Side-chain replacements in a minibinder against a Bradyrhizobium ABM domain-containing protein

The target is an ABM domain-containing protein from Bradyrhizobium.

Target sequence: MNVYVSVTGFRPHRGITRLVRFWWHTLRAVRQARAASGNLRVALRPVNGIYHTLTVWTDEASMRAYVKSGAHRRAMIGFRDLGAGKTLGFVSDAEPSWDIAYARWQREARDV

Starting binder sequence: KLSADAKEEILFFLNMLLSSEGASEAAKAEVSAKAKEYFDNEDDDEDSESYKDLVKALAKHVSPKAVKVFKSIIKKYKAQ

In silico complex, binder last:
Amino acid sequence: MNVYVSVTGFRPHRGITRLVRFWWHTLRAVRQARAASGNLRVALRPVNGIYHTLTVWTDEASMRAYVKSGAHRRAMIGFRDLGAGKTLGFVSDAEPSWDIAYARWQREARDV
Amino acid sequence: KLSADAKEEILFFLNMLLSSEGASEAAKAEVSAKAKEYFDNEDDDEDSESYKDLVKALAKHVSPKAVKVFKSIIKKYKAQ
């Protein structure tokens, strides 16, 4: 059974106010992803000042519907002022371990 | 009582806050351990010893303003 995997990594700008706003946007997006149709998993992973969200979906269409949703869309608009991010999406024949997903993100992720 | 999701979110936020203040990996480990002790304590009260220990550990590595932000966020989780 194939799954669709989305890995986002984001480095927030300095400043407590921007950090709190980044955290709020992240929480709203994560909570909406957990509740979204077709979501199989959400994981949060900090690595060396970069904050990753791993989401796993039954199919790419489910992930794309989530991406177009209000909370995620508002978060992406707000993130431009709060830091820099890169994202990667791919089809996988099984849910990857975090180590595998992170390695792919490092090689293949593109600016958002 | 804090859900598993809330605990993950709080640990994520603590890592972000400490990193933004330039805290060492050792400082992050210390604060994370205190946070886990707080989560394992069934007393969610702000006056609990585990909460006070967590706040003291955090205050060693971040500004007083950052500590106030953390406290307000915890109050928000407890109000849910």

Every structure and outcome here is computed, so each comparison reflects a prediction about the complex and no laboratory measurement.

The starting binder serves as the baseline for the first design, Y77→F, which removes the hydroxyl from a helix 4 tyrosine resting against the target's W23. Predicted binding is essentially unchanged, and the tyrosine is kept. Phenylalanine meets W23 as well, which suggests that the ring provides this contact and the hydroxyl adds little.

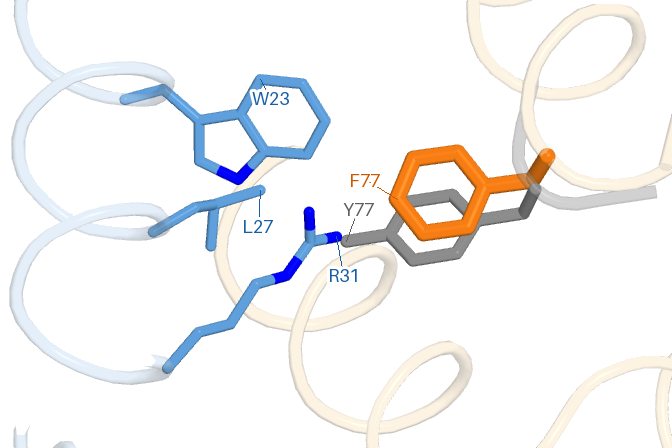
Y77→F is shown with the old side chain in gray, the new one in orange, and target residues W23, L27 and R31 in blue. Each close-up shows one of several predicted models, with close polar atoms joined by dashes; the text counts only contacts that most of the models share.

Also in helix 4, V69→E puts an acid in place of a valine that grazes the target's I16 and V20. Computed binding holds level, so the baseline stands. The glutamate lies against target V20, and its methylene groups may supply the nonpolar surface that valine offered.

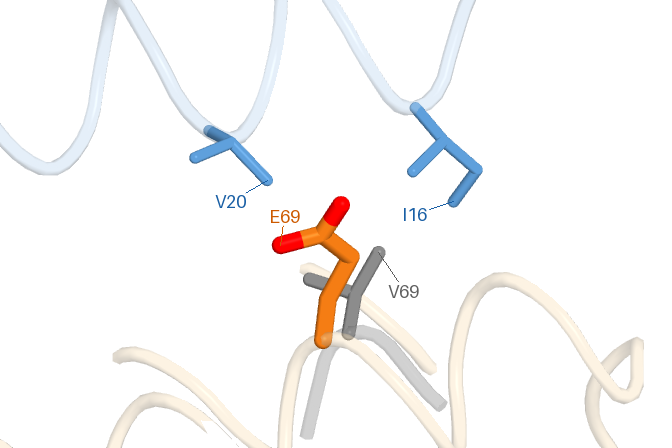
V69→E is shown beside target residues I16 and V20.

The replacement F13→I exchanges a helix 1 phenylalanine, which contacts the target's W23, for a branched aliphatic residue. The design performs about like the baseline in silico and is not carried forward. Isoleucine still reaches W23, and binder F12 picks up contacts with target W23 and T26. An aromatic ring therefore seems dispensable at position 13 in this setting.

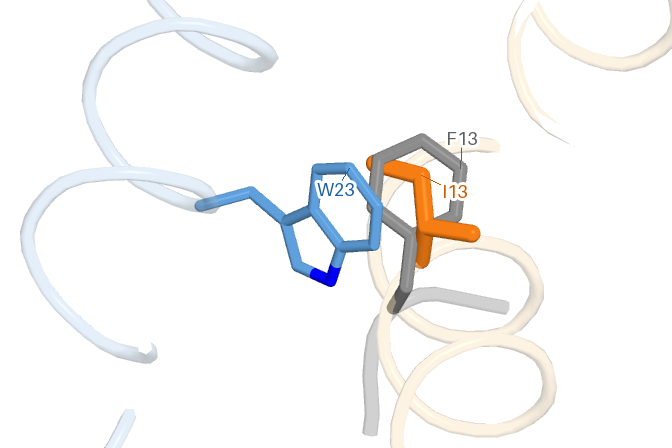
F13→I appears with the target's W23.

In S20→A, a helix 1 serine at the fringe of the target's L19 loses its hydroxyl. Predicted affinity rises, and this design becomes the baseline. The alanine only brushes target R14 and L19, but contacts change further along the helix. Binder F12 settles against target W23 and T26, and binder E9 gains a backbone hydrogen bond with W23, while binder E8 lets go of target L44. Alanine favors a helix more than serine does, so it may help by steadying or reseating helix 1.

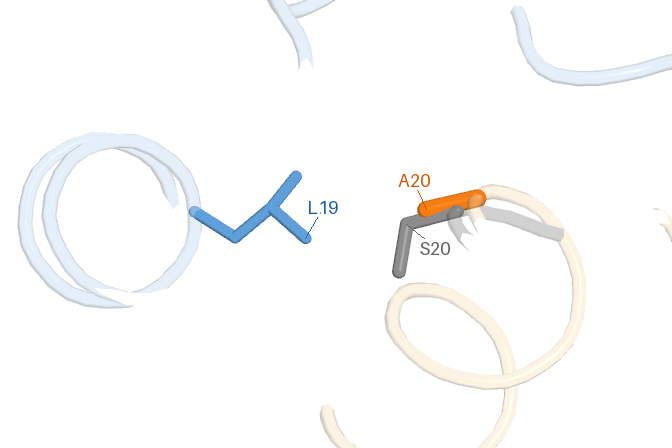
S20→A is drawn next to the target's L19.

N15→S shortens a helix 1 asparagine that leans on the target's P46 and hydrogen-bonds to its Y51. Computed binding goes down sharply, and the replacement is dropped. Serine still touches P46, but its link to Y51 is a backbone hydrogen bond, and binder F12 and F13 lose target T26 and V20, respectively. Serine is probably too short to reproduce the side-chain bond to the tyrosine.

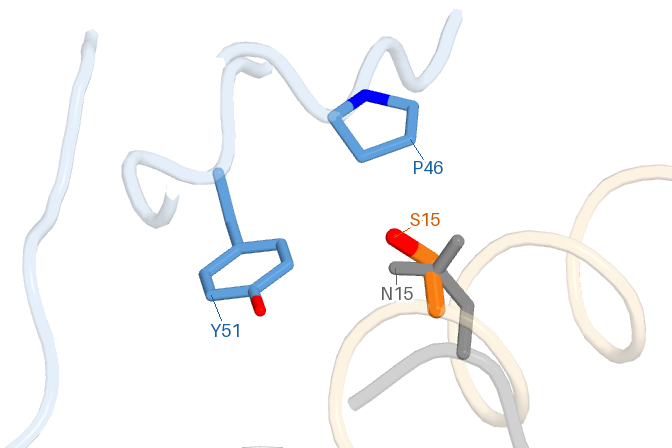
N15→S is shown with target residues P46 and Y51.

The next design, M16→F, introduces a ring where a helix 1 methionine nestles among the target's L19, F22, W23 and Y51. Predicted binding is much weaker, so methionine stays. Phenylalanine retains L19, F22 and Y51 and adds a backbone hydrogen bond with Y51, but it loses W23. A flexible, unbranched chain can follow the contours of a hydrophobic pocket, and a rigid ring likely fits this one less well.

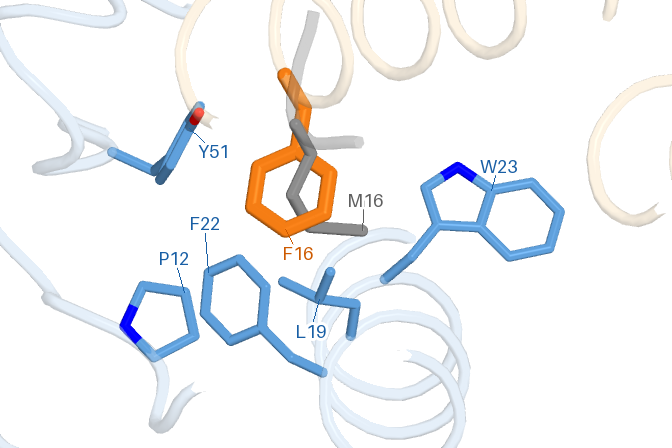
M16→F is shown among target residues P12, L19, F22, W23 and Y51.

F12→D places a carboxylate at a helix 1 position where phenylalanine spans the target's W23, T26, L27, L44 and Y51. The design underperforms by a wide margin in silico and is set aside. No reliable bound arrangement emerges, so the aspartate's contacts cannot be described. The likely cost is both the loss of hydrophobic surface and the need to strip water from a charge facing a largely nonpolar patch.

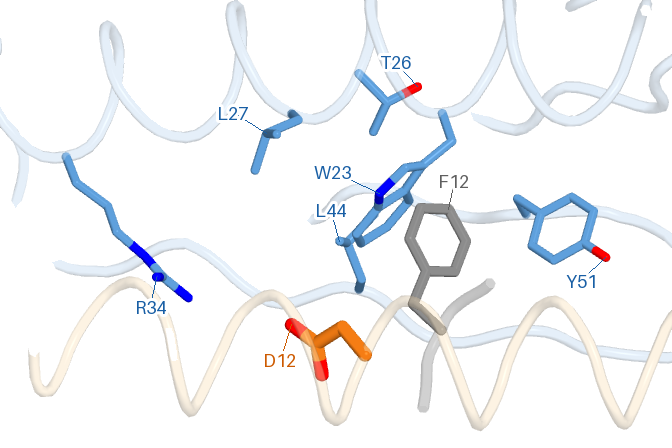
F12→D is drawn with target residues W23, T26, L27, R34, L44 and Y51.

In helix 4, A66→M lengthens an alanine that only skims the target's I16. Predicted affinity falls steeply, and alanine is retained. Methionine makes fuller contact with I16, while binder F13 parts from target V20. The added bulk may disturb how the helices sit on the target, although these modest contact changes do not account for so large a loss.

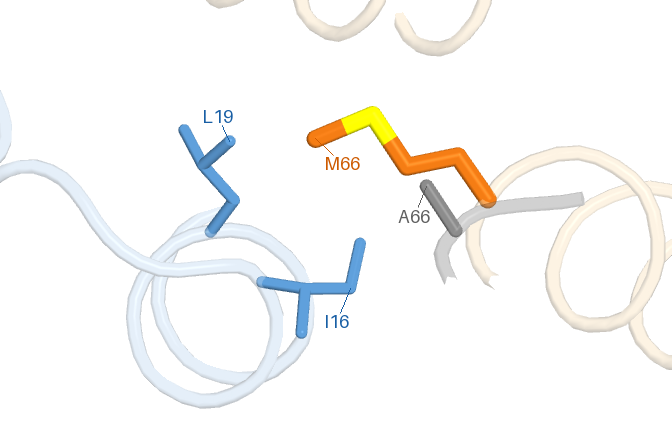
A66→M appears beside target residues I16 and L19.

F13→A removes the helix 1 ring that, in the present baseline, touches both V20 and W23 of the target. Computed binding goes down, leaving the baseline as it is. Alanine keeps a contact with W23 but does not reach V20, and the reduced coverage of this nonpolar surface is the probable cause.

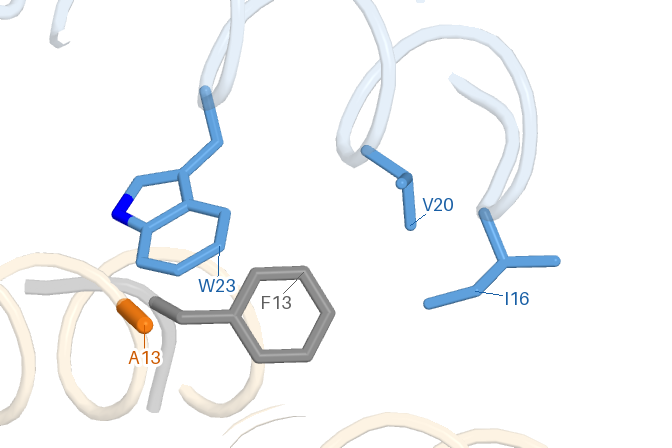
F13→A is shown with target residues I16, V20 and W23.

The replacement V69→A trims the helix 4 valine, which now rests on the target's I16. Predicted binding is weaker, and valine remains. Alanine makes only glancing contact with target I16 and V20, and the hydrogen bond from binder N15 to target Y51 disappears. Since glutamate is tolerated here in the starting binder, the position seems to need reach more than a strictly hydrophobic residue.

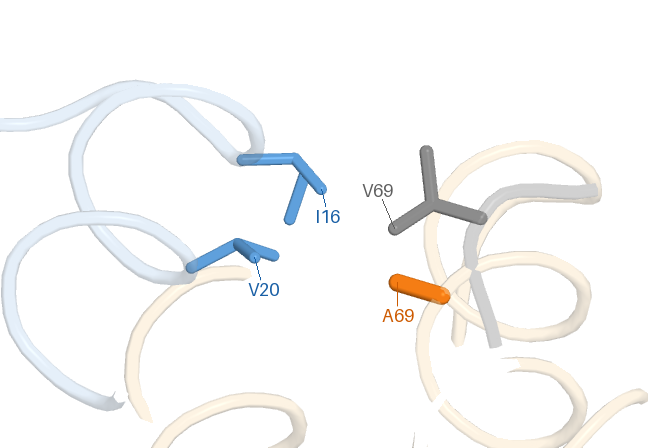
V69→A is drawn next to target residues I16 and V20.

M16→I puts a β-branched side chain in place of the methionine lodged among the target's L19, F22, W23 and Y51. This design underperforms the baseline in silico and is not adopted. The isoleucine touches only L19 and W23, and the binder shifts, bringing its F13 against target W24 and L27. Branching near the backbone, together with a shorter reach, probably keeps isoleucine from filling the pocket as far as F22 and Y51.

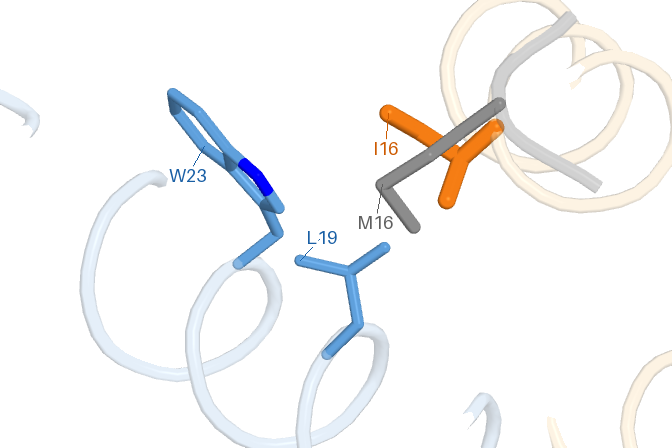
M16→I is shown with target residues L19 and W23, the old binder being laid onto the new pose.

With F13→V, a small branched residue replaces the phenylalanine lying across the target's V20 and W23. There is a large fall in predicted affinity, and phenylalanine is kept. Valine contacts W23 alone, and both the packing of binder F12 and the backbone hydrogen bond of binder E9 with that tryptophan are lost. The position appears to prefer larger hydrophobic residues such as phenylalanine or isoleucine. Size cannot explain why valine fares worse than alanine, but the disturbance of its neighbors might.

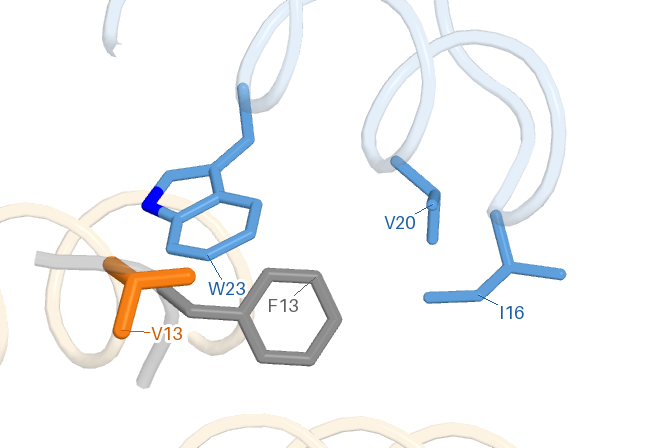
F13→V appears with target residues I16, V20 and W23.

K65→R preserves the positive charge of a helix 4 lysine that lies along the target's I16. Computed binding goes down, so the lysine stays. Arginine maintains that contact and adds a hydrogen bond to target T17, while binder N15 loses its hydrogen bond to target Y51. The trade may be unfavorable, though the contacts alone do not settle the cause.

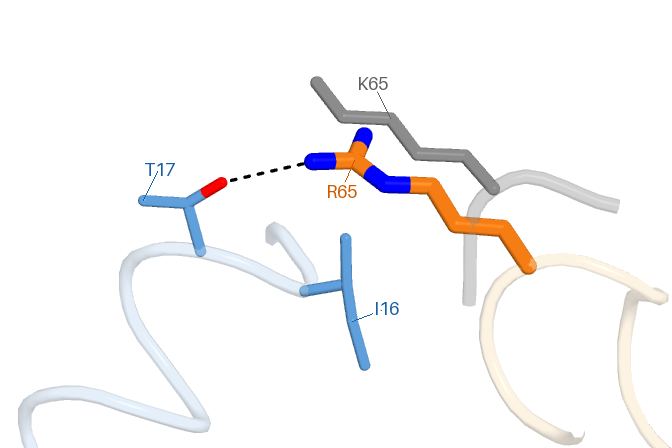
K65→R is shown beside target residues I16 and T17.

In helix 1, E9→L replaces a glutamate that forms a salt bridge with the target's R31, touches its L27 and shares a backbone hydrogen bond with its W23. Predicted binding is far weaker, and the baseline is unchanged. Leucine keeps the backbone bond and contacts target W23, L27 and L44, but it cannot pair with R31. The extra nonpolar contact apparently fails to repay the loss of the charge pair.

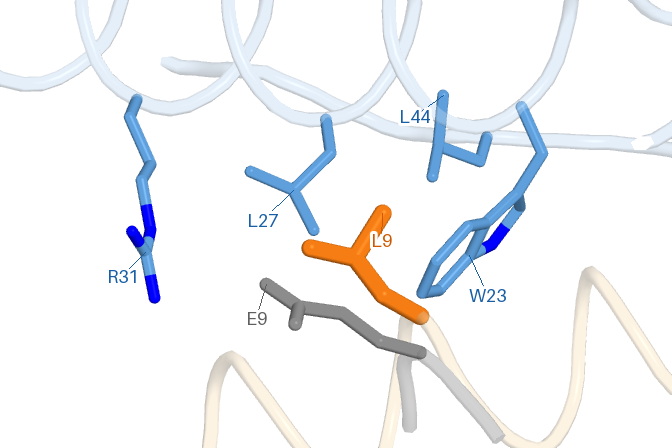
E9→L is drawn with target residues W23, L27, R31 and L44.

N15→D turns the amide that touches the target's P46 and hydrogen-bonds to its Y51 into a carboxylate of nearly the same shape. The design outperforms the baseline in silico and takes its place, carrying S20→A with it. Aspartate keeps both interactions and adds packing and a backbone hydrogen bond with Y51. Binder E8 also regains target L44, although binder F12 and F13 give up target T26 and V20. Unlike serine, aspartate preserves the reach of asparagine, and its charge plausibly makes it a better acceptor for the tyrosine hydroxyl.

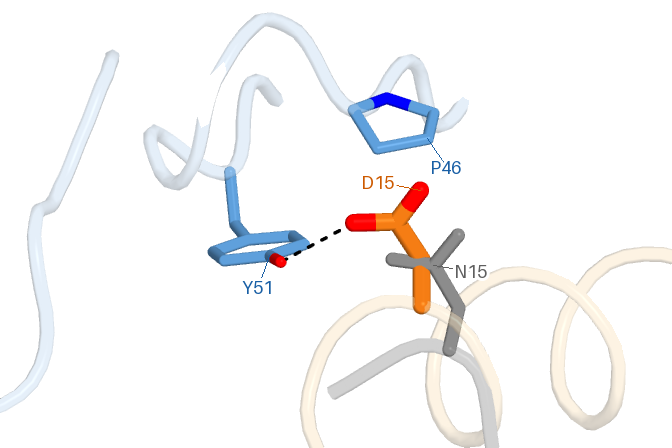
N15→D appears with target residues P46 and Y51.

F12→L substitutes a smaller aliphatic side chain for the ring, which in this baseline lies against the target's L44, R45, P46 and Y51. Predicted affinity rises, and leucine joins A20 and D15 in the baseline. It contacts target W23, L44 and Y51, while binder F13 recovers target V20 and binder E9 recovers its backbone hydrogen bond with W23. The salt bridges from binder D5 and E8 to target R34 are lost. Leucine retains the nonpolar character that aspartate lacks here, and it may let helix 1 sit more snugly against W23.

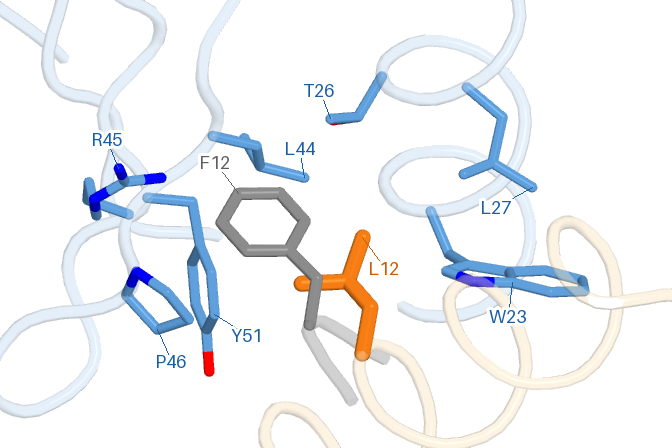
F12→L is shown among target residues W23, T26, L27, L44, R45, P46 and Y51.

In helix 2, E25→D shortens a glutamate that just reaches the target's N48. Computed binding hardly moves, and glutamate is retained. Aspartate has no persistent contact with the target, which suggests that this peripheral position contributes little with either acid.

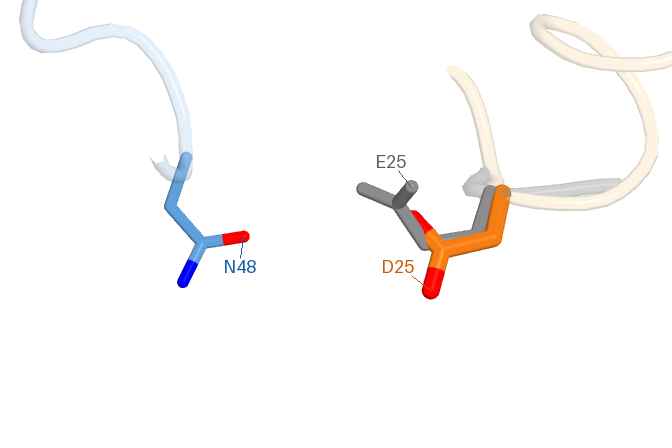
E25→D is drawn with the target's N48.

M16→F is now made in the baseline containing L12, D15 and A20, where methionine contacts the target's L19, F22, W23 and Y51 and has a backbone hydrogen bond with Y51. Predicted binding is much weaker, and the replacement is discarded. This time the ring keeps all of those contacts and adds target T26, but binder D15 loses its hydrogen bonds to Y51 and binder L12 no longer touches that tyrosine. The bulkier residue seems to be accommodated at its neighbors' expense, consistent with a poor fit in both backgrounds.

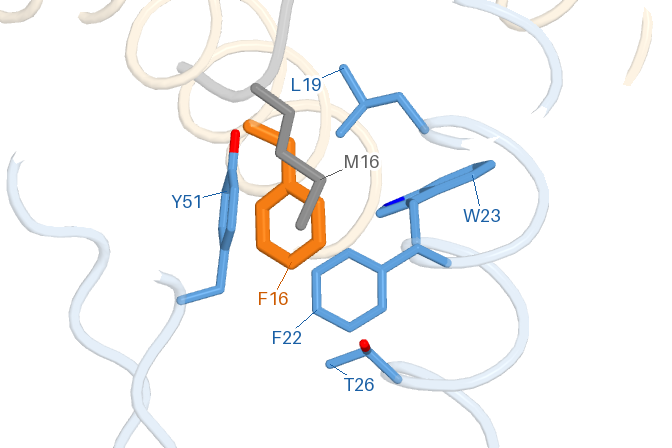
M16→F is shown with target residues L19, F22, W23, T26 and Y51.

The best design overall combines F12→L, N15→D and S20→A. Its predicted binding is much stronger than that of the starting binder, and its interface is modelled with confidence.

Final binder sequence: KLSADAKEEILLFLDMLLSAEGASEAAKAEVSAKAKEYFDNEDDDEDSESYKDLVKALAKHVSPKAVKVFKSIIKKYKAQ

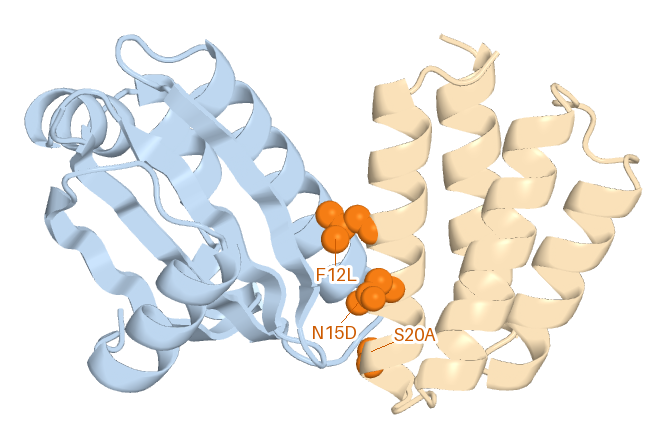
The whole final complex is shown with the target in pale blue, the binder in pale orange, and the side chains that differ from the start as orange spheres.

The predictions favor a binder whose helix 1 lays well-fitted hydrophobic side chains on the surface around the target's W23 and Y51. Binder position 16 does best with flexible methionine, in the pocket that those residues form with target L19 and F22. Position 12 needs a nonpolar residue, with leucine preferred to phenylalanine in the background tested, and position 13 needs a large hydrophobic one facing target V20 and W23. Polar contacts flank this core: binder E9 pairs with target R31, and binder D15 and S19 hydrogen-bond to target Y51, although S19 is never varied. Alanine is preferred to serine at position 20. Helix 4 lends support, with binder K65 and V69 on target I16 and binder I73 and Y77 on target W23, whereas salt bridges to target R34 appear dispensable.

In the binder, the predictions disfavor aspartate at position 12, small residues at 13, serine at 15, a ring or β-branch at 16, and trading the acid at 9 for leucine. They also disfavor arginine at 65, added bulk at 66 and truncation at 69. Several of these replacements gain a local contact while computed binding goes down, so a new side chain is best judged by whether the surrounding interactions with the target's V20, W23, R31 and Y51 survive it.